The target is a periplasmic chaperone from Haemophilus influenzae HK1212.

Target sequence: MLDIPPKPSKAFLESNQNFLQFAVRSRLKFFYRPENLPMKPEEAYKMVRWQAVSNGVNVNNPTPYYLSYVSAEVNRTPLKKVRMVAPFSQAVFEGKGTHKGDKLKWYLVNDYGGDSTGEAVLQ

Starting nanobody, numbered sequentially along the chain: EVQLVESGGGVVQPGGSLRLSCVASRITFEDSAMAWYRQTPGNQRDWLATILSEGGALYADSVKGRFTVSRDNAKNTVYLQMNSLRPEDTALYYCRDKLRKYWGQGTLVTVSS

Structure prediction before any mutation:
């Protein structure tokens, strides 16, 4: 039988919960401090790489921003499974007949509730 | 014609909670981002929250931590759970289909002692 460590006390969990929450807030503030100023959101949109893959389009977000896509289309055909792409992450937006060189149009909402649209060429 | 209908507004004391609902008719919105806004007399509509079709959520700083947006696609409904309400939250609350650009008619929330 595997030895299971004792369950932490209630006081310890509450203390570590408070430290964890404080550390998350401190990390977020540090992330946006002058030494590590994030790029402008407009610049982030341009850094996203859109690659044609067999089942649609791979979306590579190399930026520190969450990119909250509402829609994307290739050759006037909407992609499916369009979603938020986390910082430094990838996702596949599903579609058929996507090829390198195709034009993609995207639509996202920003962190201030505004809308942004743009275009890209599938790689 | 598509209609978005908000409900759940009412009068509540400061510190209280309300849950707003937004139901679409004649379309489903499972493929759309849905958003909540509010408006006070003489002011522009303020964005509060957006929930994406896959469930990711964004919040304005003024409500982050107090409000939660959620969706139930089976019921064609989006919710706004509002906790720790303050008098400045008094407003007419609207939902919006961000993909199709429809607005609801609004539901009134009054926070007063």
């Amino acid at each position: 039988m595997l030895d299971i460590p004792p369950k932490p006390s209630k006081a310890f969990l509450e203390s570590n919960q408070n430290f964890l929450q404080f550390a998350v807030r401190s990390r977020l503030k540090f992330f946006y401090r002058p030494e590590n100023l994030p790029m402008k959101p407009e610049e982030a949109y341009k850094m996203v790489r859109w690659q044609a893959v067999s089942n649609g389009v791979n979306v590579n977000n190399p930026t520190p921003y969450y990119l909250s896509y509402v829609s994307a289309e290739v050759n006037r055909t909407p992609l499916k499974k369009v979603r938020m792409v986390a910082p430094f992450s990838q996702a596949v937006f599903e579609g058929k007949g996507t090829h390198k060189g195709d034009k993609l149009k995207w639509y996202l909402v920003n962190d201030y509730g505004g809308d942004s649209t743009g275009e890209a060429v599938l790689q | 014609e598509v209609q978005l209908v908000e409900s759940g507004g009412g009068v509540v004391q400061p510190g209280g909670s309300l849950r707003l609902s937004c139901v679409a008719s004649r379309i489903t919105f499972e493929d759309s981002a849905m958003a909540w806004y509010r408006q006070t007399p003489g002011n522009q509509r303020d964005w509060l929250a957006t929930i994406l079709s896959e469930g990711g959520a964004l919040y304005a700083d003024s409500v982050k931590g107090r409000f939660t947006v959620s969706r139930d696609n089976a019921k064609n409904t989006v919710y706004l759970q509002m906790n720790s309400l303050r008098p400045e939250d008094t407003a007419l609350y609207y939902c919006r289909d961000k993909l199709r650009k429809y607005w609801g008619q609004g539901t009134l929330v009054t926070v007063s002692s």

Every structure here, and every gain, loss or tie in binding, is a computational estimate rather than a measurement.

The first mutant combined T28D in CDR1 with E54D in CDR2. T28 had no stable contact, while E54 lay against target R83 and hydrogen-bonded to the M84 backbone. On a quick pass, the pair was predicted to hurt binding. The mutant could not be placed reliably, so neither change could be singled out.

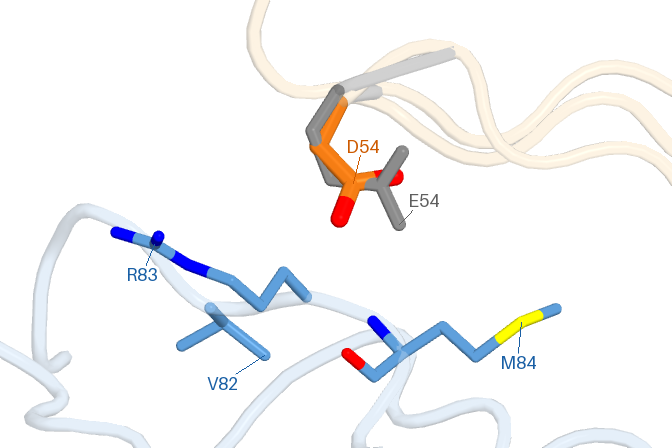
E54D beside target V82, R83 and M84, with the old side chain gray, the new one orange and target residues blue. The close-ups each come from a single predicted structure, whose polar contacts are dashed; the text follows the consensus of the predictions, so the two can differ.

L52T altered a CDR2 leucine resting against target S68 and M84. This form was predicted to grip less tightly than the starting design. No dependable binding mode emerged; perhaps threonine was too short and polar to replace leucine's hydrophobic contact.

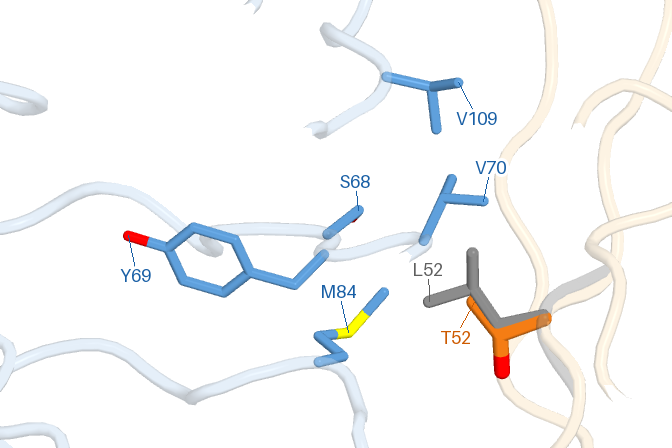
L52T near target S68, V70 and M84.

Next came T50V, E54P, L58V and Y59L, all in CDR2. T50 grazed target V109, E54 held R83 and the M84 backbone, L58 leaned on M84, and Y59 brushed D111. The model expected binding to fall. The complex was too uncertain to apportion blame.

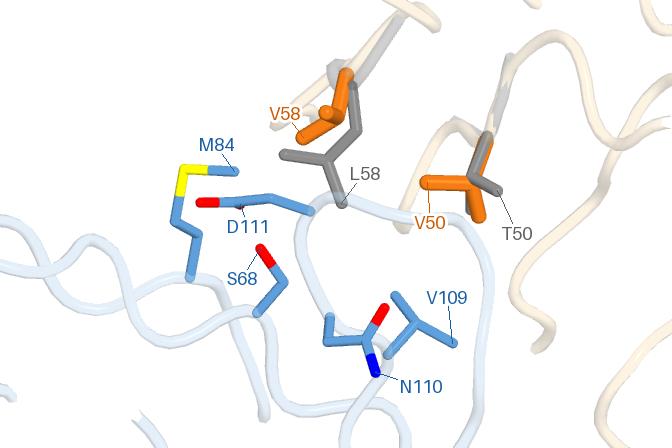
L58V and T50V near target M84, V109 and D111.

G56N added a side chain where CDR2 had no steady contact. Predicted affinity rose far above the starting design, making this mutant the running best. The nanobody shifted and N56 settled against target M84, so filling space beside that methionine probably helped.

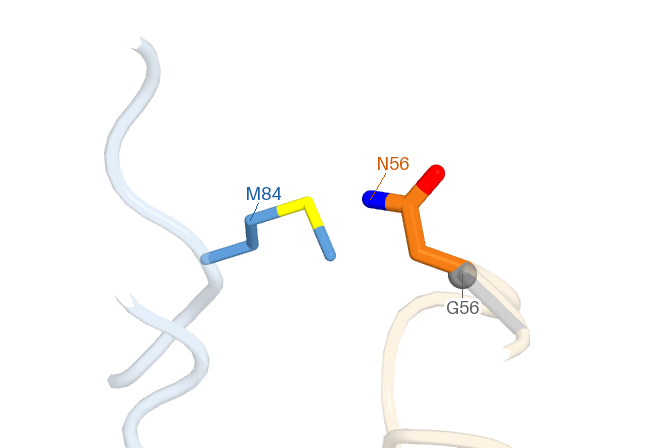
G56N beside target M84.

On that background came A33L in CDR1, with L52F, E54L and L58T. A33 touched target V70, L52 met S68 and M84, and E54 held R83 and the M84 backbone; L58 now only skimmed M84 and nearby residues. Modelled binding was severely impaired, with no reliable placement. Crowding at 33 or 52 and loss of the polar group at 54 were all plausible causes.

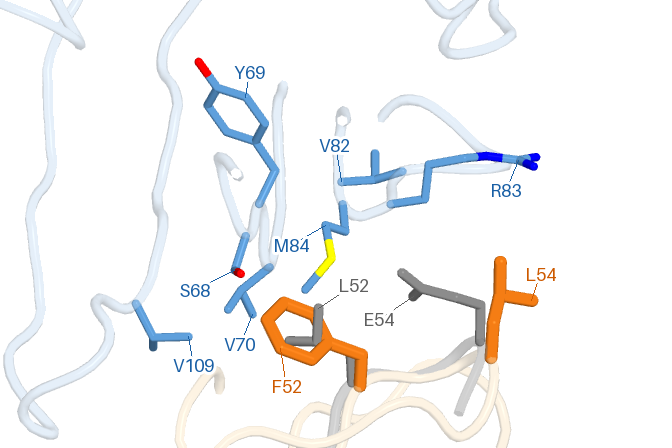
L52F and E54L near target S68, R83 and M84.

L99V shortened a CDR3 leucine lying against target V70. The change looked neutral for predicted binding and was not kept. The nanobody shifted and valine only grazed V70, suggesting that close contact here was dispensable.

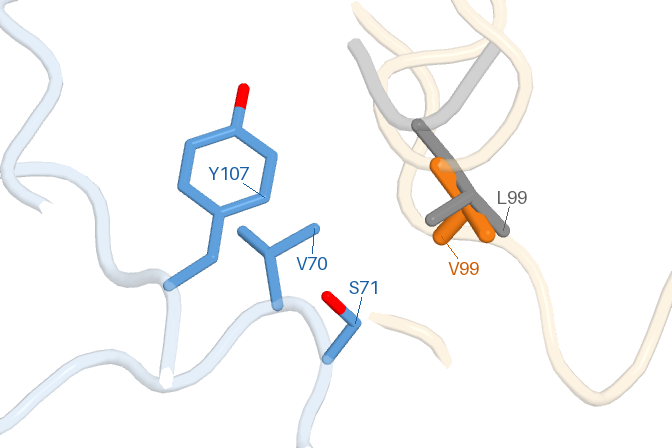
L99V near target V70, S71 and Y107.

L99F and K101Y made that leucine aromatic, along with a CDR3 lysine that hydrogen-bonded to target Y107. This form was predicted to grip far less tightly than the running best. It bound in a different orientation, with F99 against target S71–E73 and K105–Y107, and Y101 against T117. The new contacts apparently did not compensate for the arrangement they replaced.

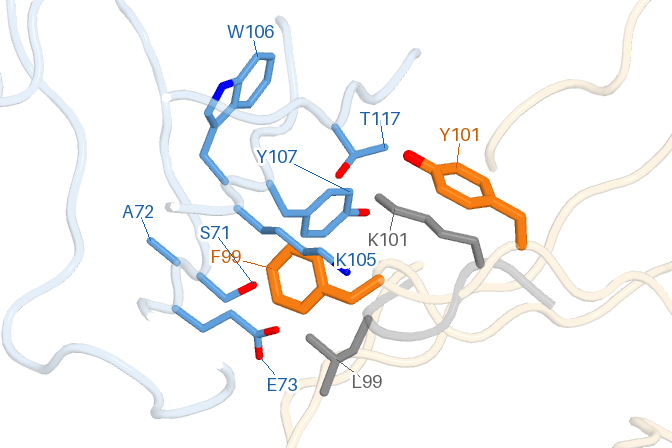
L99F and K101Y near target S71, W106, Y107 and T117.

Another mutant carried L58H, Y59G, R96Y and K101F. L58 skimmed the target around M84, Y59 brushed D111, CDR3's R96 had no lasting contact, and K101 bonded to Y107. The model expected binding to fall steeply and found no convincing complex. Phenylalanine could not supply lysine's hydrogen bond, but that was only one possible cause.

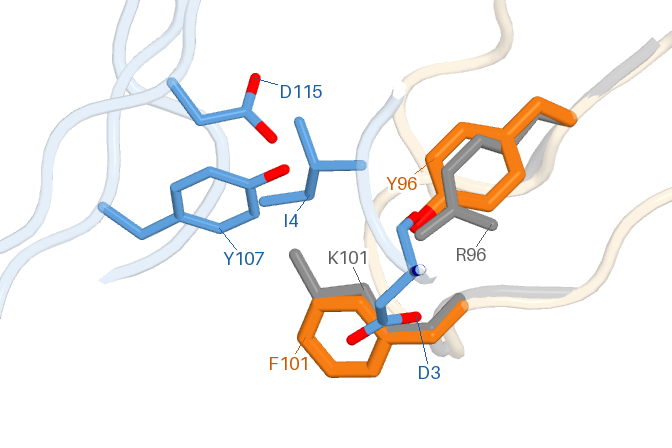
K101F and R96Y near target Y107 and D115.

K98Y replaced a CDR3 lysine that formed a salt bridge with target D115 and a backbone hydrogen bond with Y107. Predicted affinity sank below the running best. The ring lay against target V70, Y107 and V109, but the nanobody shifted, and both K98's polar contacts and K101's bond to Y107 disappeared. The ring may have been too bulky to fit without disturbing its neighbors.

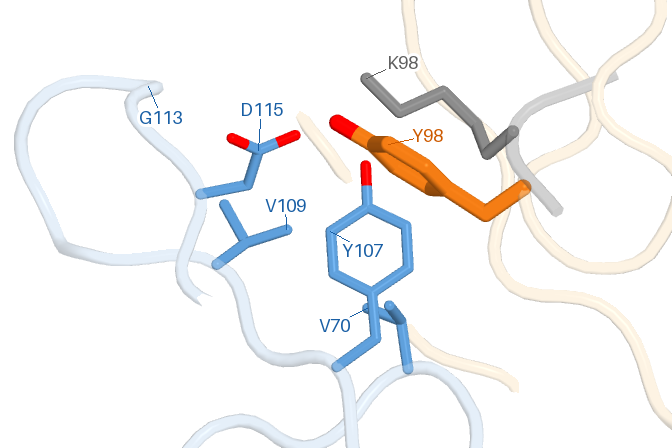
K98Y near target V70, Y107, V109 and D115.

E54D then returned alongside K98L, L99V and R100N. E54 held target R83 and the M84 backbone, K98 engaged D115 and Y107, L99 touched V70, and R100 had no steady partner. The complex showed improved binding in the model, and all four changes entered the running best. D54 kept glutamate's contacts, L98 and V99 both met V70, and N100 stayed free. With a shift of the nanobody, its D31 gained a salt bridge to target K80. No single change could take the credit, but the D115 salt bridge was evidently not essential.

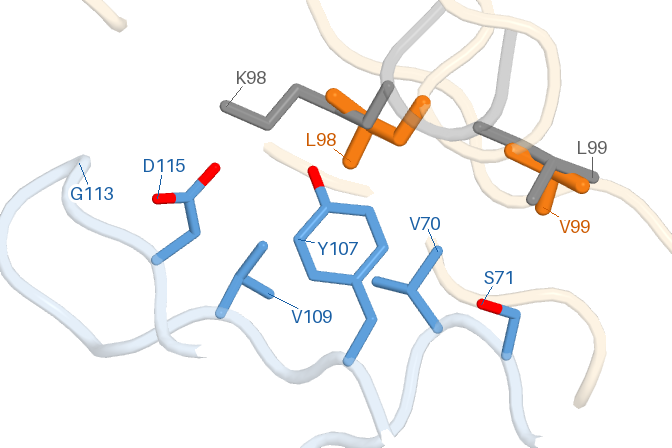
K98L and L99V near target V70, Y107 and D115.

D54L tested, on its own, the aspartate that met target R83 and the M84 backbone. It was predicted to hurt binding badly. Leucine still touched R83, but the hydrogen bond vanished and the nanobody moved. The site probably wanted a carboxylate, which could accept a backbone hydrogen bond and complement the nearby arginine.

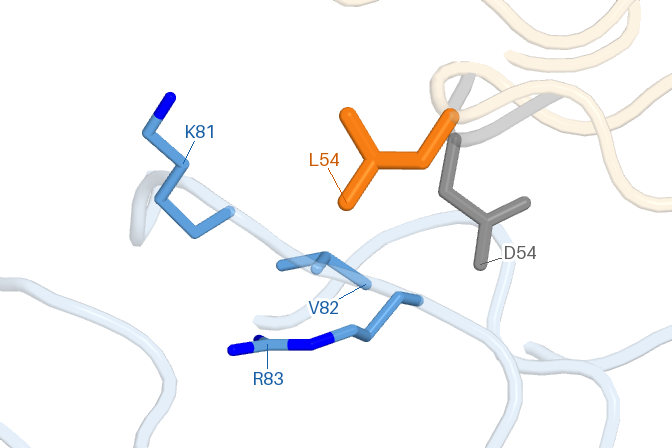
D54L beside target K81, V82 and R83.

T28D, D31N, N56S and N100D came together. T28 and N100 had no stable contacts, D31 paired with target K80, and N56 rested on M84. This form's predicted grip was much weaker than that of the running best. D28 took over the K80 salt bridge, N31 touched K80 and bonded to the K81 backbone, S56 still met M84, and D100 remained free. However, D54 lost its bond to the M84 backbone, which may have outweighed the gains.

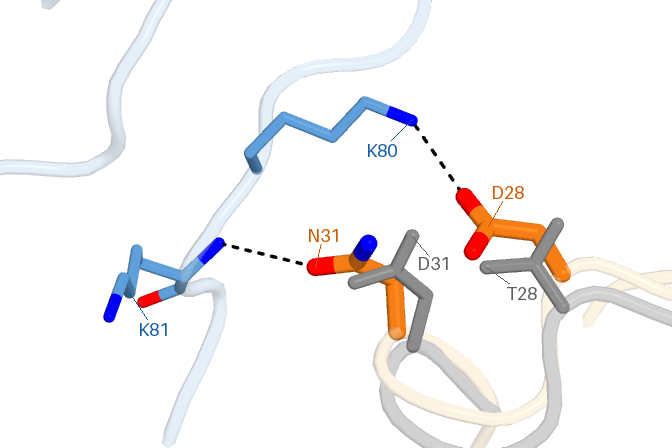
D31N and T28D beside target K80 and K81.

The next mutant carried S53P, D54E, N56Y and N100R. In CDR2, S53 hydrogen-bonded to the backbone of target V82, D54 held R83 and the M84 backbone, and N56 touched M84; N100 was unengaged. The model expected binding to drop sharply. E54 and Y56 preserved their positions' contacts and R100 found none, while P53 lost contact and D31's salt bridge to target K80 broke. Proline or the large tyrosine may have distorted the loop, though neither was tested alone.

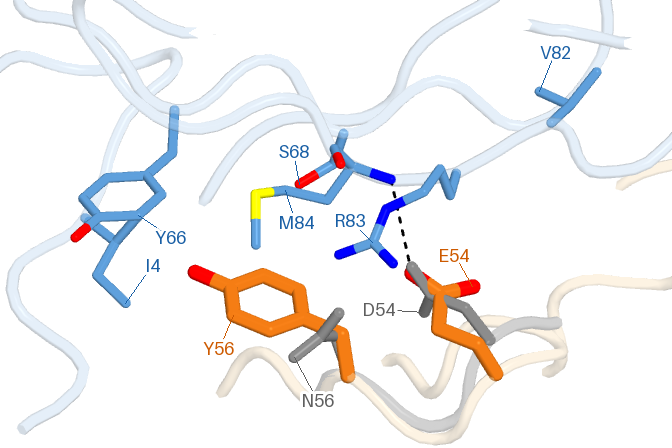
D54E and N56Y near target V82, R83 and M84.

V99F enlarged the CDR3 valine touching target V70. Predicted affinity fell far below the running best. The ring met target S71 instead. Together with the earlier phenylalanine mutant, this suggested that the position accommodated leucine or valine, but not a bulky ring.

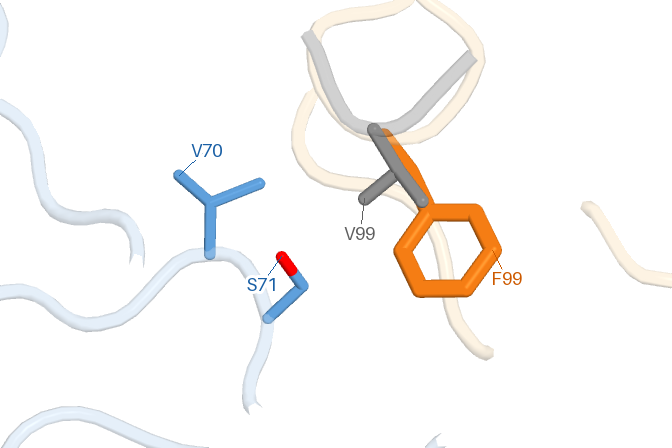
V99F beside target V70 and S71.

L52W, S53I, D54N and Y59S reworked CDR2. L52 lay against target S68 and M84, S53 bonded to the V82 backbone, D54 held R83 and the M84 backbone, and Y59 brushed D111. Modelled binding was heavily impaired, and the mutant could not be positioned with confidence. Tryptophan's bulk and the lost charge at 54 were possible, unseparated causes.

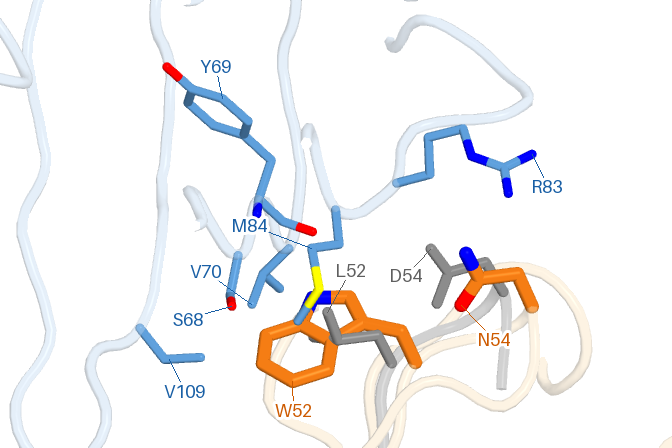
L52W and D54N near target S68, R83 and M84.

L98I swapped the leucine against target V70 for its isomer. The change appeared to hurt predicted binding. I98 met target Y107 instead, and V99 gained contact with S71. Since the size was unchanged, branching nearer the backbone probably spoiled the fit to V70.

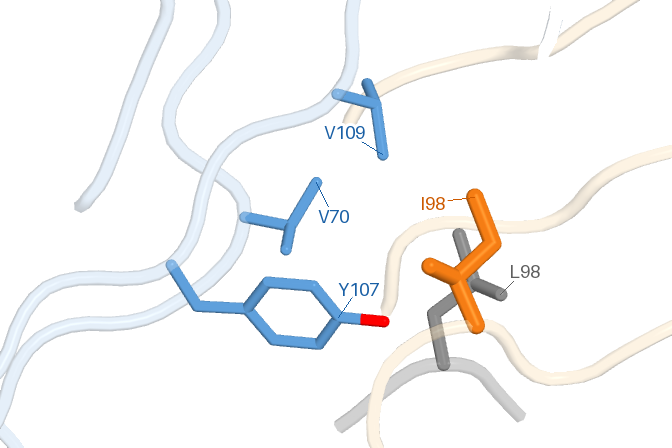
L98I near target V70, Y107 and V109.

T28D was then paired with S53A. T28 still lacked a steady partner, and S53 bonded to the backbone of target V82. This form was predicted to grip more tightly and became the running best. A53 only grazed V82, but D28 formed a salt bridge with target K80, while D31 kept its own, nestled against K80 and bonded to the K81 backbone. The acidic pair plausibly drove the gain, although S53A may have contributed. Notably, T28D and E54D had been unfavorable together in the starting design, so their value seemed to depend on context.

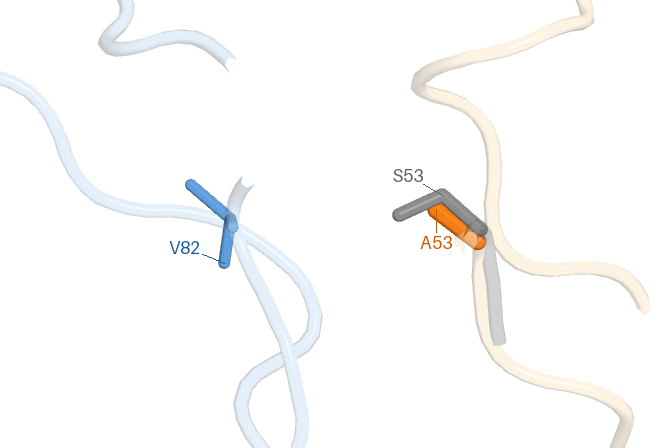
S53A beside target V82.

That mutant was the best overall, with a confidently modelled interface and predicted binding far stronger than at the start. It carried T28D, S53A, E54D, G56N, K98L, L99V and R100N.

Final sequence: EVQLVESGGGVVQPGGSLRLSCVASRIDFEDSAMAWYRQTPGNQRDWLATILADGNALYADSVKGRFTVSRDNAKNTVYLQMNSLRPEDTALYYCRDLVNKYWGQGTLVTVSS

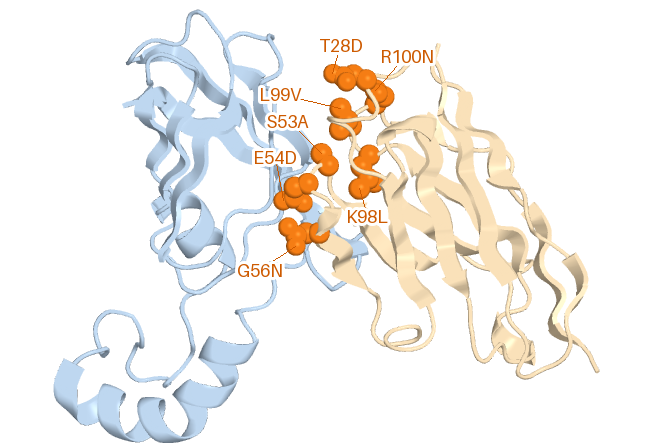
The final complex, with the target pale blue, the nanobody pale orange and side chains that differ from the start as orange spheres.

Overall, the predictions favored a binder that gripped the target's K80–M84 loop with acidic side chains: aspartates at binder 28 and 31 for K80, and a carboxylate at 54 for R83 and the M84 backbone. Around target M84 they favored leucine at 52 and asparagine over glycine at 56. Target V70 was best served by modest nonpolar residues, alanine at 33 and leucine at 98, with valine or leucine acceptable at 99. The best design also retained K101's hydrogen bond to target Y107 and framework W47 against target D111–G113, although W47 was never varied. The predictions argued against aromatic rings at 98 or 99, β-branched replacements for the leucines at 52 and 98, and changes that cost position 54 its hydrogen bond.